Minibinder design against a Bacillaceae 3-hydroxyacyl-[acyl-carrier-protein] dehydratase

The binder covers a surface of this dehydratase made of an exposed strand edge, a neighbouring helix and several loops rich in aromatic residues. The binder is a 63-residue miniprotein that starts with a strand laid along that edge and its first helix against the target's helix. Every structure here is predicted, and every outcome is computed from those structures rather than measured.

Target sequence: MKKNKPWILFDNIITKEKEKIVTMKFISHSDYFLTGHFENYSVYPGVLLLEGIKQSAMEMECLMGYELQKIQARFLQPVLPGIIVTYDINLIRENELIELKAEGMSEDLTPFIKCKLTFRRSRSA

Starting binder: PRYYLAAPGDFDVRISDARFERVLERFREFVRALRRGEPPGEEMSAEELDLVLRLANFVELAQ

Structure prediction before any mutation:
């Protein structure tokens, strides 16, 4: 039986097309962070940005039966609680592997992460 | 030691779904230990800790 993920890291699907998905997430102090442990502020962890992007991508039908193989990412600037982020994910290659280009942006279109996710066909259960 | 979420950086890693899920679980454990004021990462291999720190964008700073 599949184990449910401890977090669902996107809130809404804004756009869902054959080769594109756009989702959004409100980054709140209560989601998951280390409030009070870092001196004056909390920063949203980059791994949660990546998981949010991955969860969003897996809503695309083209990824059915595929699993993650590789992550290439650039973290451009930190994300603080209290903002809305948008994950804009586009299919750029579909052959034996599926490659997606993703960007995470604040509501003013300031980018905070750019990444490429590569997926391969899962071994069937 | 204190940990800070780092300035922007790059990484390029081959990682399976199962490995990424394990890194997330280890990150959750890491955060739990920090919130309790306990030493984080004691149960992780060096490789796992490195992945957690790189993917969480953490930097360990001497204080």
């Amino acid at each position: 039986m599949k184990k449910n993920k401890p977090w669902i890291l996107f809130d809404n699907i804004i756009t869902k097309e054959k080769e594109k998905i756009v989702t959004m997430k409100f980054i709140s102090h209560s989601d998951y962070f280390l409030t009070g442990h870092f001196e004056n502020y909390s920063v949203y962890p980059g791994v949660l940005l990546l998981e949010g992007i991955k969860q969003s991508a897996m809503e695309m039908e083209c990824l059915m039966g595929y699993e993650l193989q590789k992550i290439q990412a650039r973290f451009l600037q930190p994300v603080l609680p209290g903002i809305i982020v948008t994950y804009d994910i586009n299919l750029i290659r579909e052959n034996e592997l599926i490659e997606l280009k993703a960007e995470g942006m604040s509501e003013d279109l300031t980018p905070f992460i750019k990444c490429k996710l590569t997926f391969r066909r899962s071994r069937s259960a | 030691p204190r940990y800070y979420l780092a300035a922007p950086g790059d990484f390029d890693v081959r990682i399976s779904d199962a490995r990424f899920e394990r890194v997330l679980e280890r990150f959750r454990e890491f955060v739990r230990a920090l919130r309790r004021g306990e030493p984080p990462g004691e149960e992780m291999s060096a490789e796992e800790l490195d992945l957690v720190l790189r993917l969480a964008n953490f930097v360990e700073l001497a204080q």

Each mutant is made from the working design, meaning the best one so far, and is compared with it. Changes always refer to binder residues.

Mutant 1. The binder with D12->S/F20->A is predicted to be a far weaker hit than the working design. D12, on the binder's second strand, forms a salt bridge with target K70 and a hydrogen bond with Q72. F20, on the first helix, lies against target V47, L50, E51, K54, L68 and I71. Serine removes the charge and alanine removes the ring, and the model can no longer place the binder reliably. This pair alone cannot show which loss matters, and both changes are dropped.

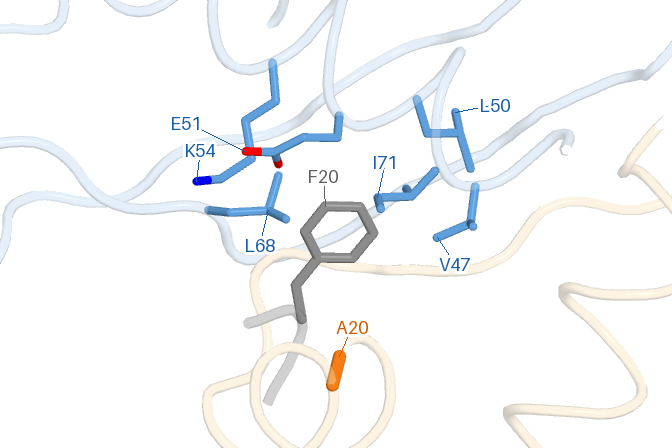
F20->A overlaid on the earlier pose near target V47, L50, L68 and I71, with the old side chain gray, the new one orange and target residues blue. Here and below, any dashes link polar atoms that lie close in one sampled model; a bond that most other predictions lack is treated as absent in the text.

Mutant 2. With I15->Y, the binder is expected to hold the target far more loosely. I15, on the second strand, pairs its backbone with target Q69 and rests its side chain on I71. The mutant has no trustworthy pose, so its contacts are unknown. Isoleucine is compact and favors strands, and a long, polar-tipped tyrosine may not fit where the two backbones meet. I15 stays.

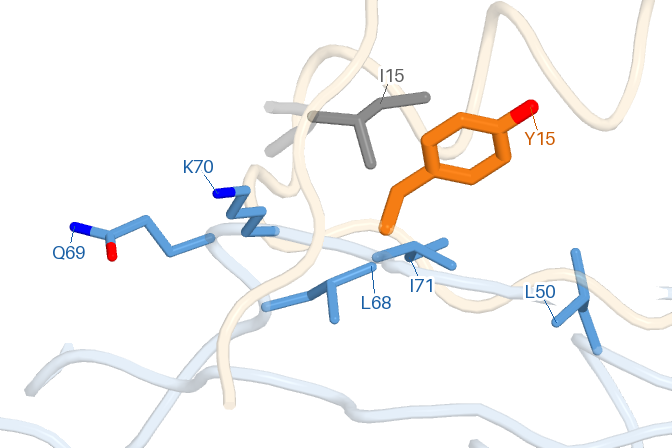
I15->Y overlaid on the earlier pose, with target L50, L68, Q69, K70 and I71.

Mutant 3. In this model, N57->E appears to leave the binder no better or worse at binding the target. N57, in the loop after the second helix, only grazes target F75. The longer glutamate rests against that ring, and binder R35 picks up target T35. These added contacts bring no clear benefit, and the change is not kept.

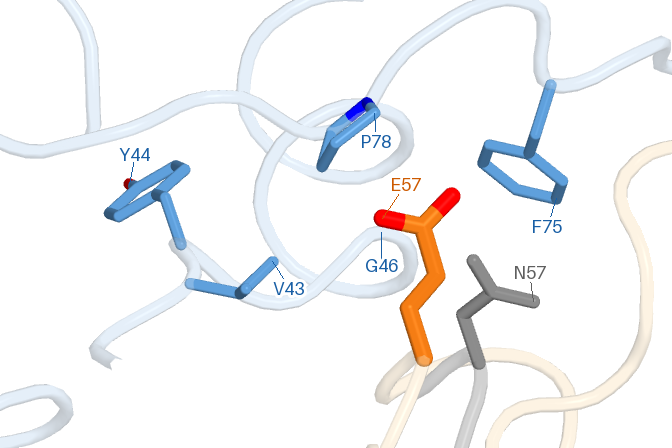
N57->E, with target V43, Y44, G46, F75 and P78.

Mutant 4. The binder with F20->A alone is a far weaker predicted hit than the working design. As in mutant 1, no reliable pose emerges, so removing this ring is enough to cause the drop without any change to D12. Phenylalanine spans the nonpolar patch formed by target V47, L50, L68 and I71, and a methyl group presumably leaves it unfilled. F20 stays.

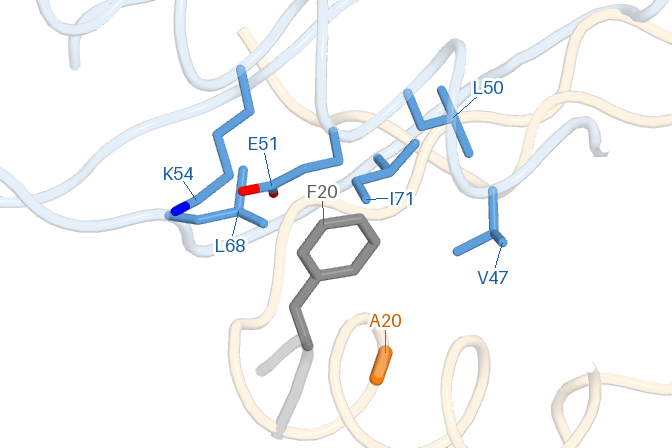
F20->A overlaid on the earlier pose, with target V47, L50, E51, K54, L68 and I71.

Mutant 5. With L5->P, the binder is expected to hold the target more tightly. L5, on the first strand, contacts target V43 and P45. Proline keeps V43 and trades P45 for the rings of F38 and Y41, while binder N57 settles against V43 and P45. Proline often stacks well on aromatic rings and also stiffens the backbone, either of which could explain the gain. This mutant becomes the working design.

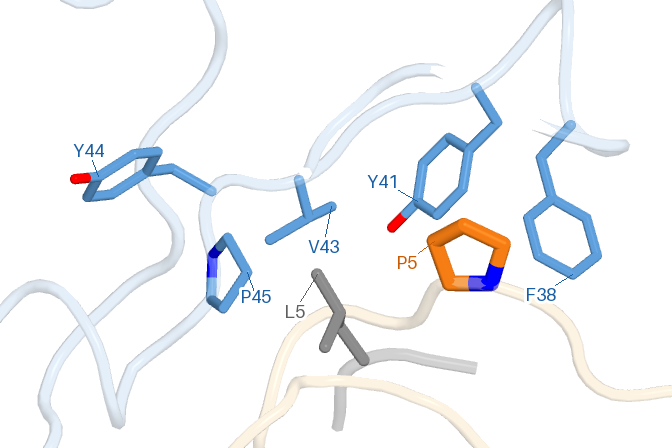
L5->P, with target F38, Y41, V43, Y44 and P45.

Mutant 6. In this model, R14->E appears to leave the binder better at binding the target. R14, on the second strand, leans on target Q72, and in the starting pose it sits close to the like charge of K70. Glutamate contacts both residues, making a salt bridge with K70 and a hydrogen bond with Q72. Binder N57 loses touch with target P45, but the better charge match seems to outweigh that. E14 is carried forward alongside P5.

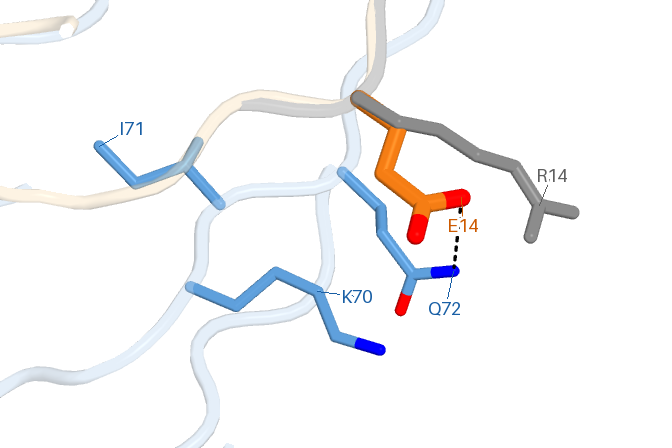
R14->E, with target K70, I71 and Q72.

Mutant 7. The binder with D17->G is predicted to be a hit comparable to the working design. D17, at the start of the first helix, forms a salt bridge with target K54, contacts L68 and Q69, and pairs its backbone with Q69. Glycine retains only the backbone bond, while binder F27 gains contact with target W7. The aspartate side chain therefore seems dispensable, salt bridge included. The working design is unchanged.

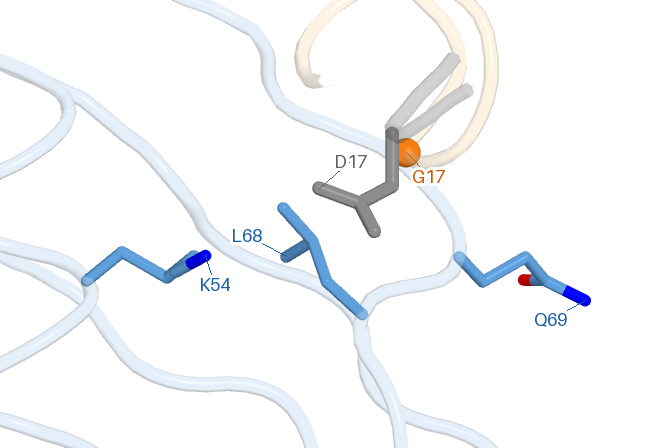
D17->G, with target K54, L68 and Q69.

Mutant 8. With D17->G/A56->G, the binder is expected to hold the target more tightly. G17 again keeps only the backbone bond to target Q69. Position 56, at the end of the second helix, just brushes target P45 as either alanine or glycine. Since D17->G alone makes no clear difference, the gain points to A56->G, by itself or in combination. The contacts do not explain it, though glycine may ease the turn out of the helix. Both changes enter the working design.

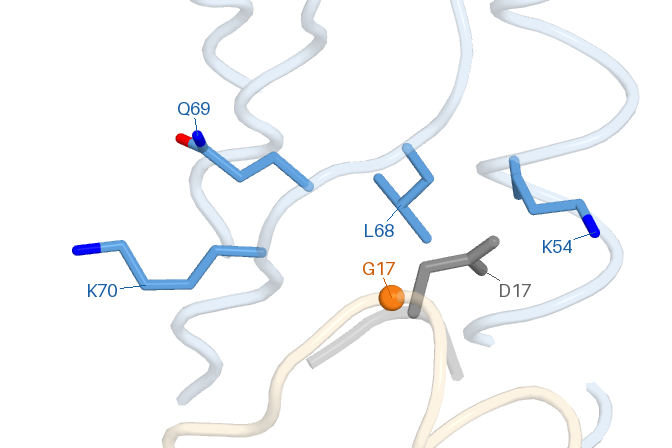
D17->G, with target K54, L68, Q69 and K70.

Mutant 9. In this model, Y4->R/A18->E appears to leave the binder no better or worse at binding the target. Y4, on the first strand, rests on target F38 and Y41, whereas arginine finds no stable partner. A18, on the first helix, has no regular contact, and glutamate only skims target R120. The aromatic contact may be expendable, or the two changes may offset each other. Neither is kept.

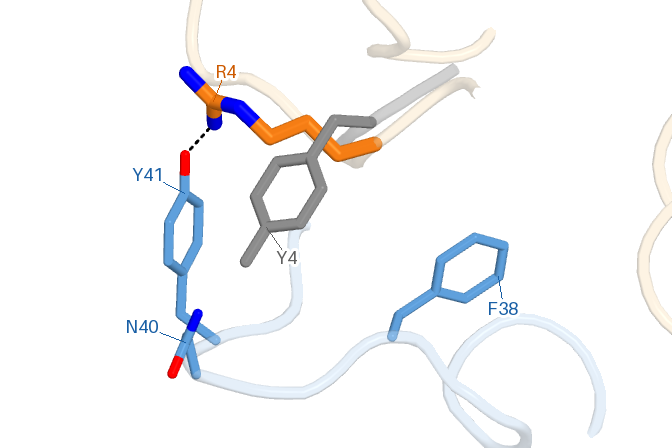
Y4->R, with target F38, N40 and Y41.

Mutant 10. The binder with L34->E/N57->K is a far weaker predicted hit than the working design. Binder L34, on the first helix, has no lasting target contact, and glutamate there scarcely reaches target H37. In this comparison N57 lies on target V43 and P45 and hydrogen-bonds to the backbone of G46, and lysine gives all of that up for a glancing contact with F38. The pose shifts, with binder V13 moving from target A73 to F75. Lysine may be a poor fit for this site, or losing the leucine may disturb the binder's own core. The causes cannot be separated, and both changes are dropped.

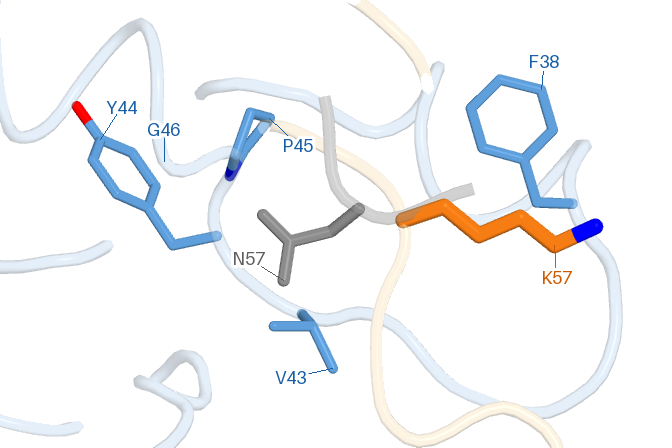
N57->K, with target F38, V43, Y44, P45 and G46.

Mutant 11. With R28->L, the binder is expected to hold the target about as well as the working design does. R28, on the first helix, lies against target W7, while leucine contacts F33 instead. Exchanging one aromatic partner for another appears to be an even trade, and R28 stays.

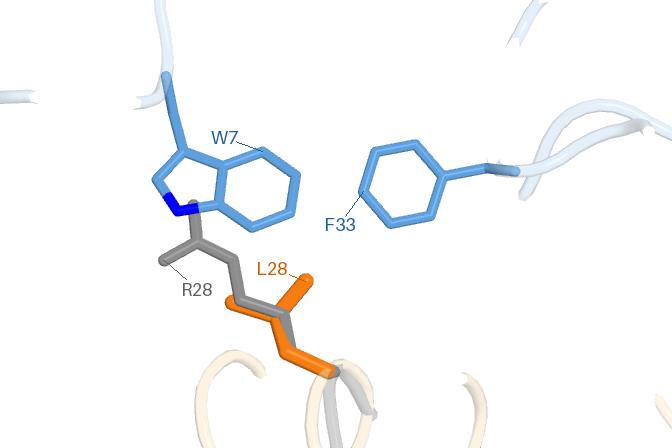
R28->L, with target W7 and F33.

Mutant 12. In this model, Y4->F/F11->Y appears to leave binding essentially where it was. F4 keeps the contacts with target F38 and Y41. Y11, on the second strand, keeps both the backbone bond and the side-chain contact with target F75. Nearby, binder N57 switches its hydrogen bond from the backbone of target G46 to that of Y44. Each change only removes or adds a hydroxyl, which seems to matter little at these rings. Neither is kept.

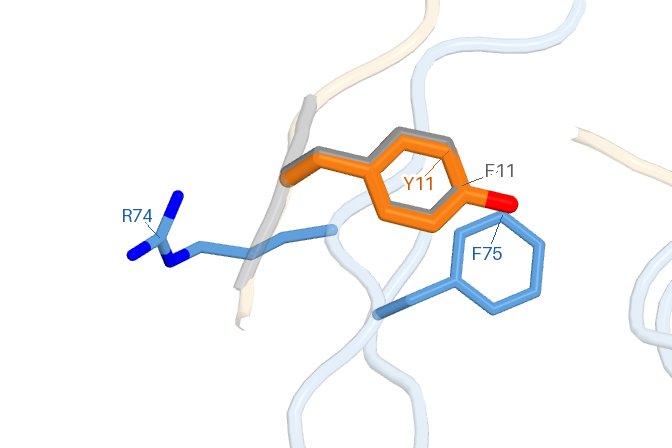
F11->Y, with target R74 and F75.

Mutant 13. The binder with S16->T is predicted to be a hit on a par with the working design. At this position, which ends the second strand, both residues make only slight contact with target Q69 and K70. The extra methyl group finds nothing new to rest on, and S16 stays.

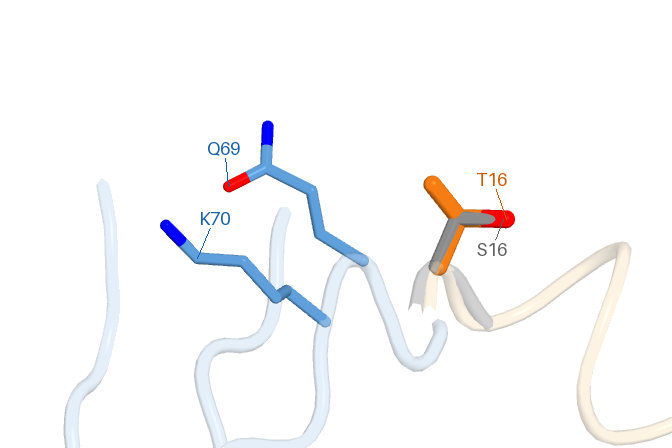
S16->T, with target Q69 and K70.

Mutant 14. With D10->P/V31->R, the binder is expected to hold the target more tightly. D10, in the loop before the second strand, rests on target L76, while proline only grazes F75 and L76. V31, on the first helix, contacts target F33. Arginine keeps that contact, extends along Y32 and hydrogen-bonds to its backbone. Elsewhere, binder P5 gains target T35 and G36 and V13 gains F75, while Y4 loses F38 and L24 loses V47. Arginine suits aromatic rings next to an exposed carbonyl, and proline may steady the loop, but neither is tested alone. Both join the working design.

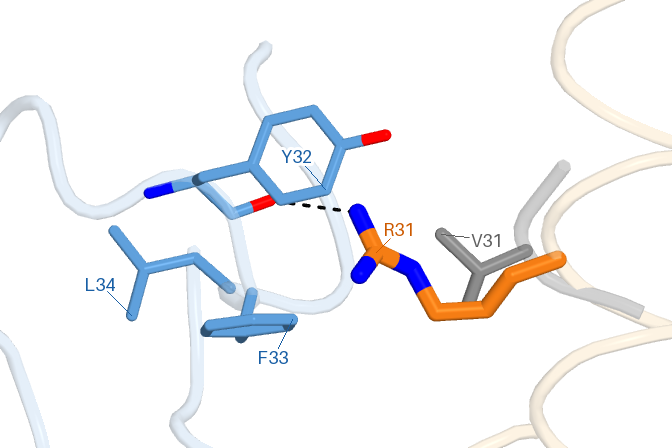
V31->R, with target Y32, F33 and L34.

Mutant 15. In this model, A7->M/N57->T appears to leave the binder no better or worse at binding the target. A7, in the loop after the first strand, touches target Y41 and P78, whereas methionine stretches along F75, L76, Q77 and P78. T57 keeps target V43 and the hydrogen bond to G46 but loses P45. Binder L24 and R35 gain target V47 and L34 respectively, while P5 loses T35 and G36 and R31 loses its bond to Y32. Gains and losses seem to cancel, and neither change is kept.

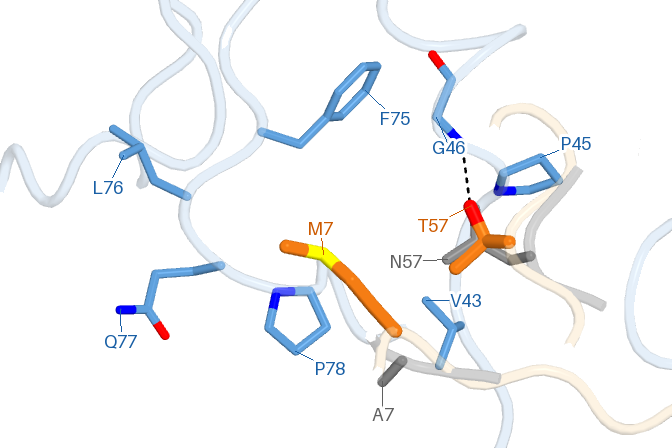
N57->T and A7->M, with target V43, P45, G46, F75, L76, Q77 and P78.

Mutant 16. The binder with E14->R/G56->A is a weaker predicted hit than the working design. Both changes restore starting residues. Arginine loses the salt bridge with target K70 and only brushes I71 and Q72. G56, which by now makes a backbone hydrogen bond to target T35, gives way to an alanine that just grazes P45. Binder P5 also slips from target T35 and G36 to F38, and N57 loses P45. The result agrees with mutants 6 and 8, though it does not show each reversal's share. Both are dropped.

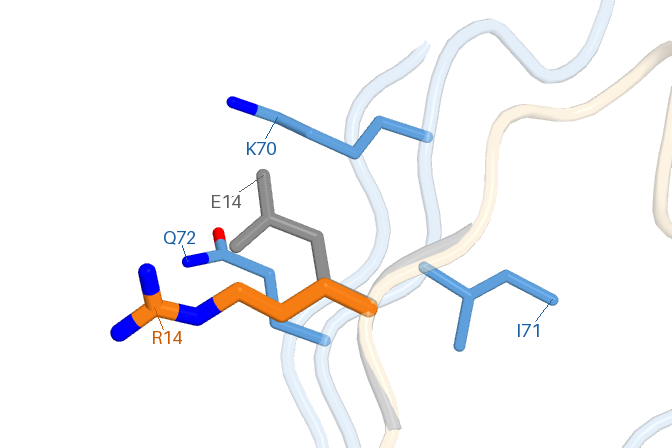
E14->R, with target K70, I71 and Q72.

The best design overall is mutant 14, which carries L5->P/D10->P/R14->E/D17->G/V31->R/A56->G. It is predicted to bind far better than the starting binder, and its interface is modelled with confidence.

Final binder: PRYYPAAPGPFDVEISGARFERVLERFREFRRALRRGEPPGEEMSAEELDLVLRLGNFVELAQ

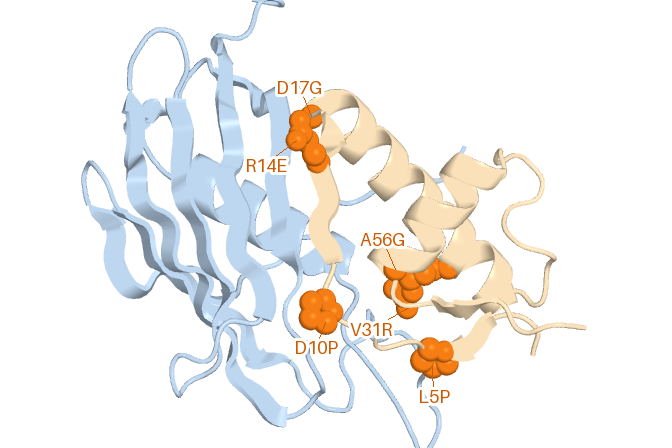
The final complex, with the target pale blue, the binder pale orange and side chains that differ from the start shown as orange spheres.

The predictions favor a binder that pairs its backbone with the target's strand edge. In the final model, binder F11, V13, I15 and G17 bond to target F75, A73, I71 and Q69 respectively, with the strand shifted two residues along the target from its starting pose. Acidic side chains suit the basic residues on this edge, with E14 meeting target K70 and D12 meeting R74. Position 15 does better with a compact isoleucine than with tyrosine, and position 11 appears to accept phenylalanine or tyrosine.

On the binder's first helix, the models favor a large hydrophobic ring at position 20, against target V47, L50 and I71. F27 covers target P45, V47 and L48, although no mutant tests it. At the target's loops, the favored residues are proline at binder position 5, probably glycine at 56, and a short polar residue at 57 that reaches the backbone of G46. Arginine at 31 fits against target Y32 and F33, but it shares its support with proline at 10. Positions 4, 7, 16, 17, 18 and 28 look tolerant of the changes tried. The predictions argue against alanine at 20, tyrosine at 15, arginine at 14 beside target K70, and the combination of glutamate at 34 with lysine at 57.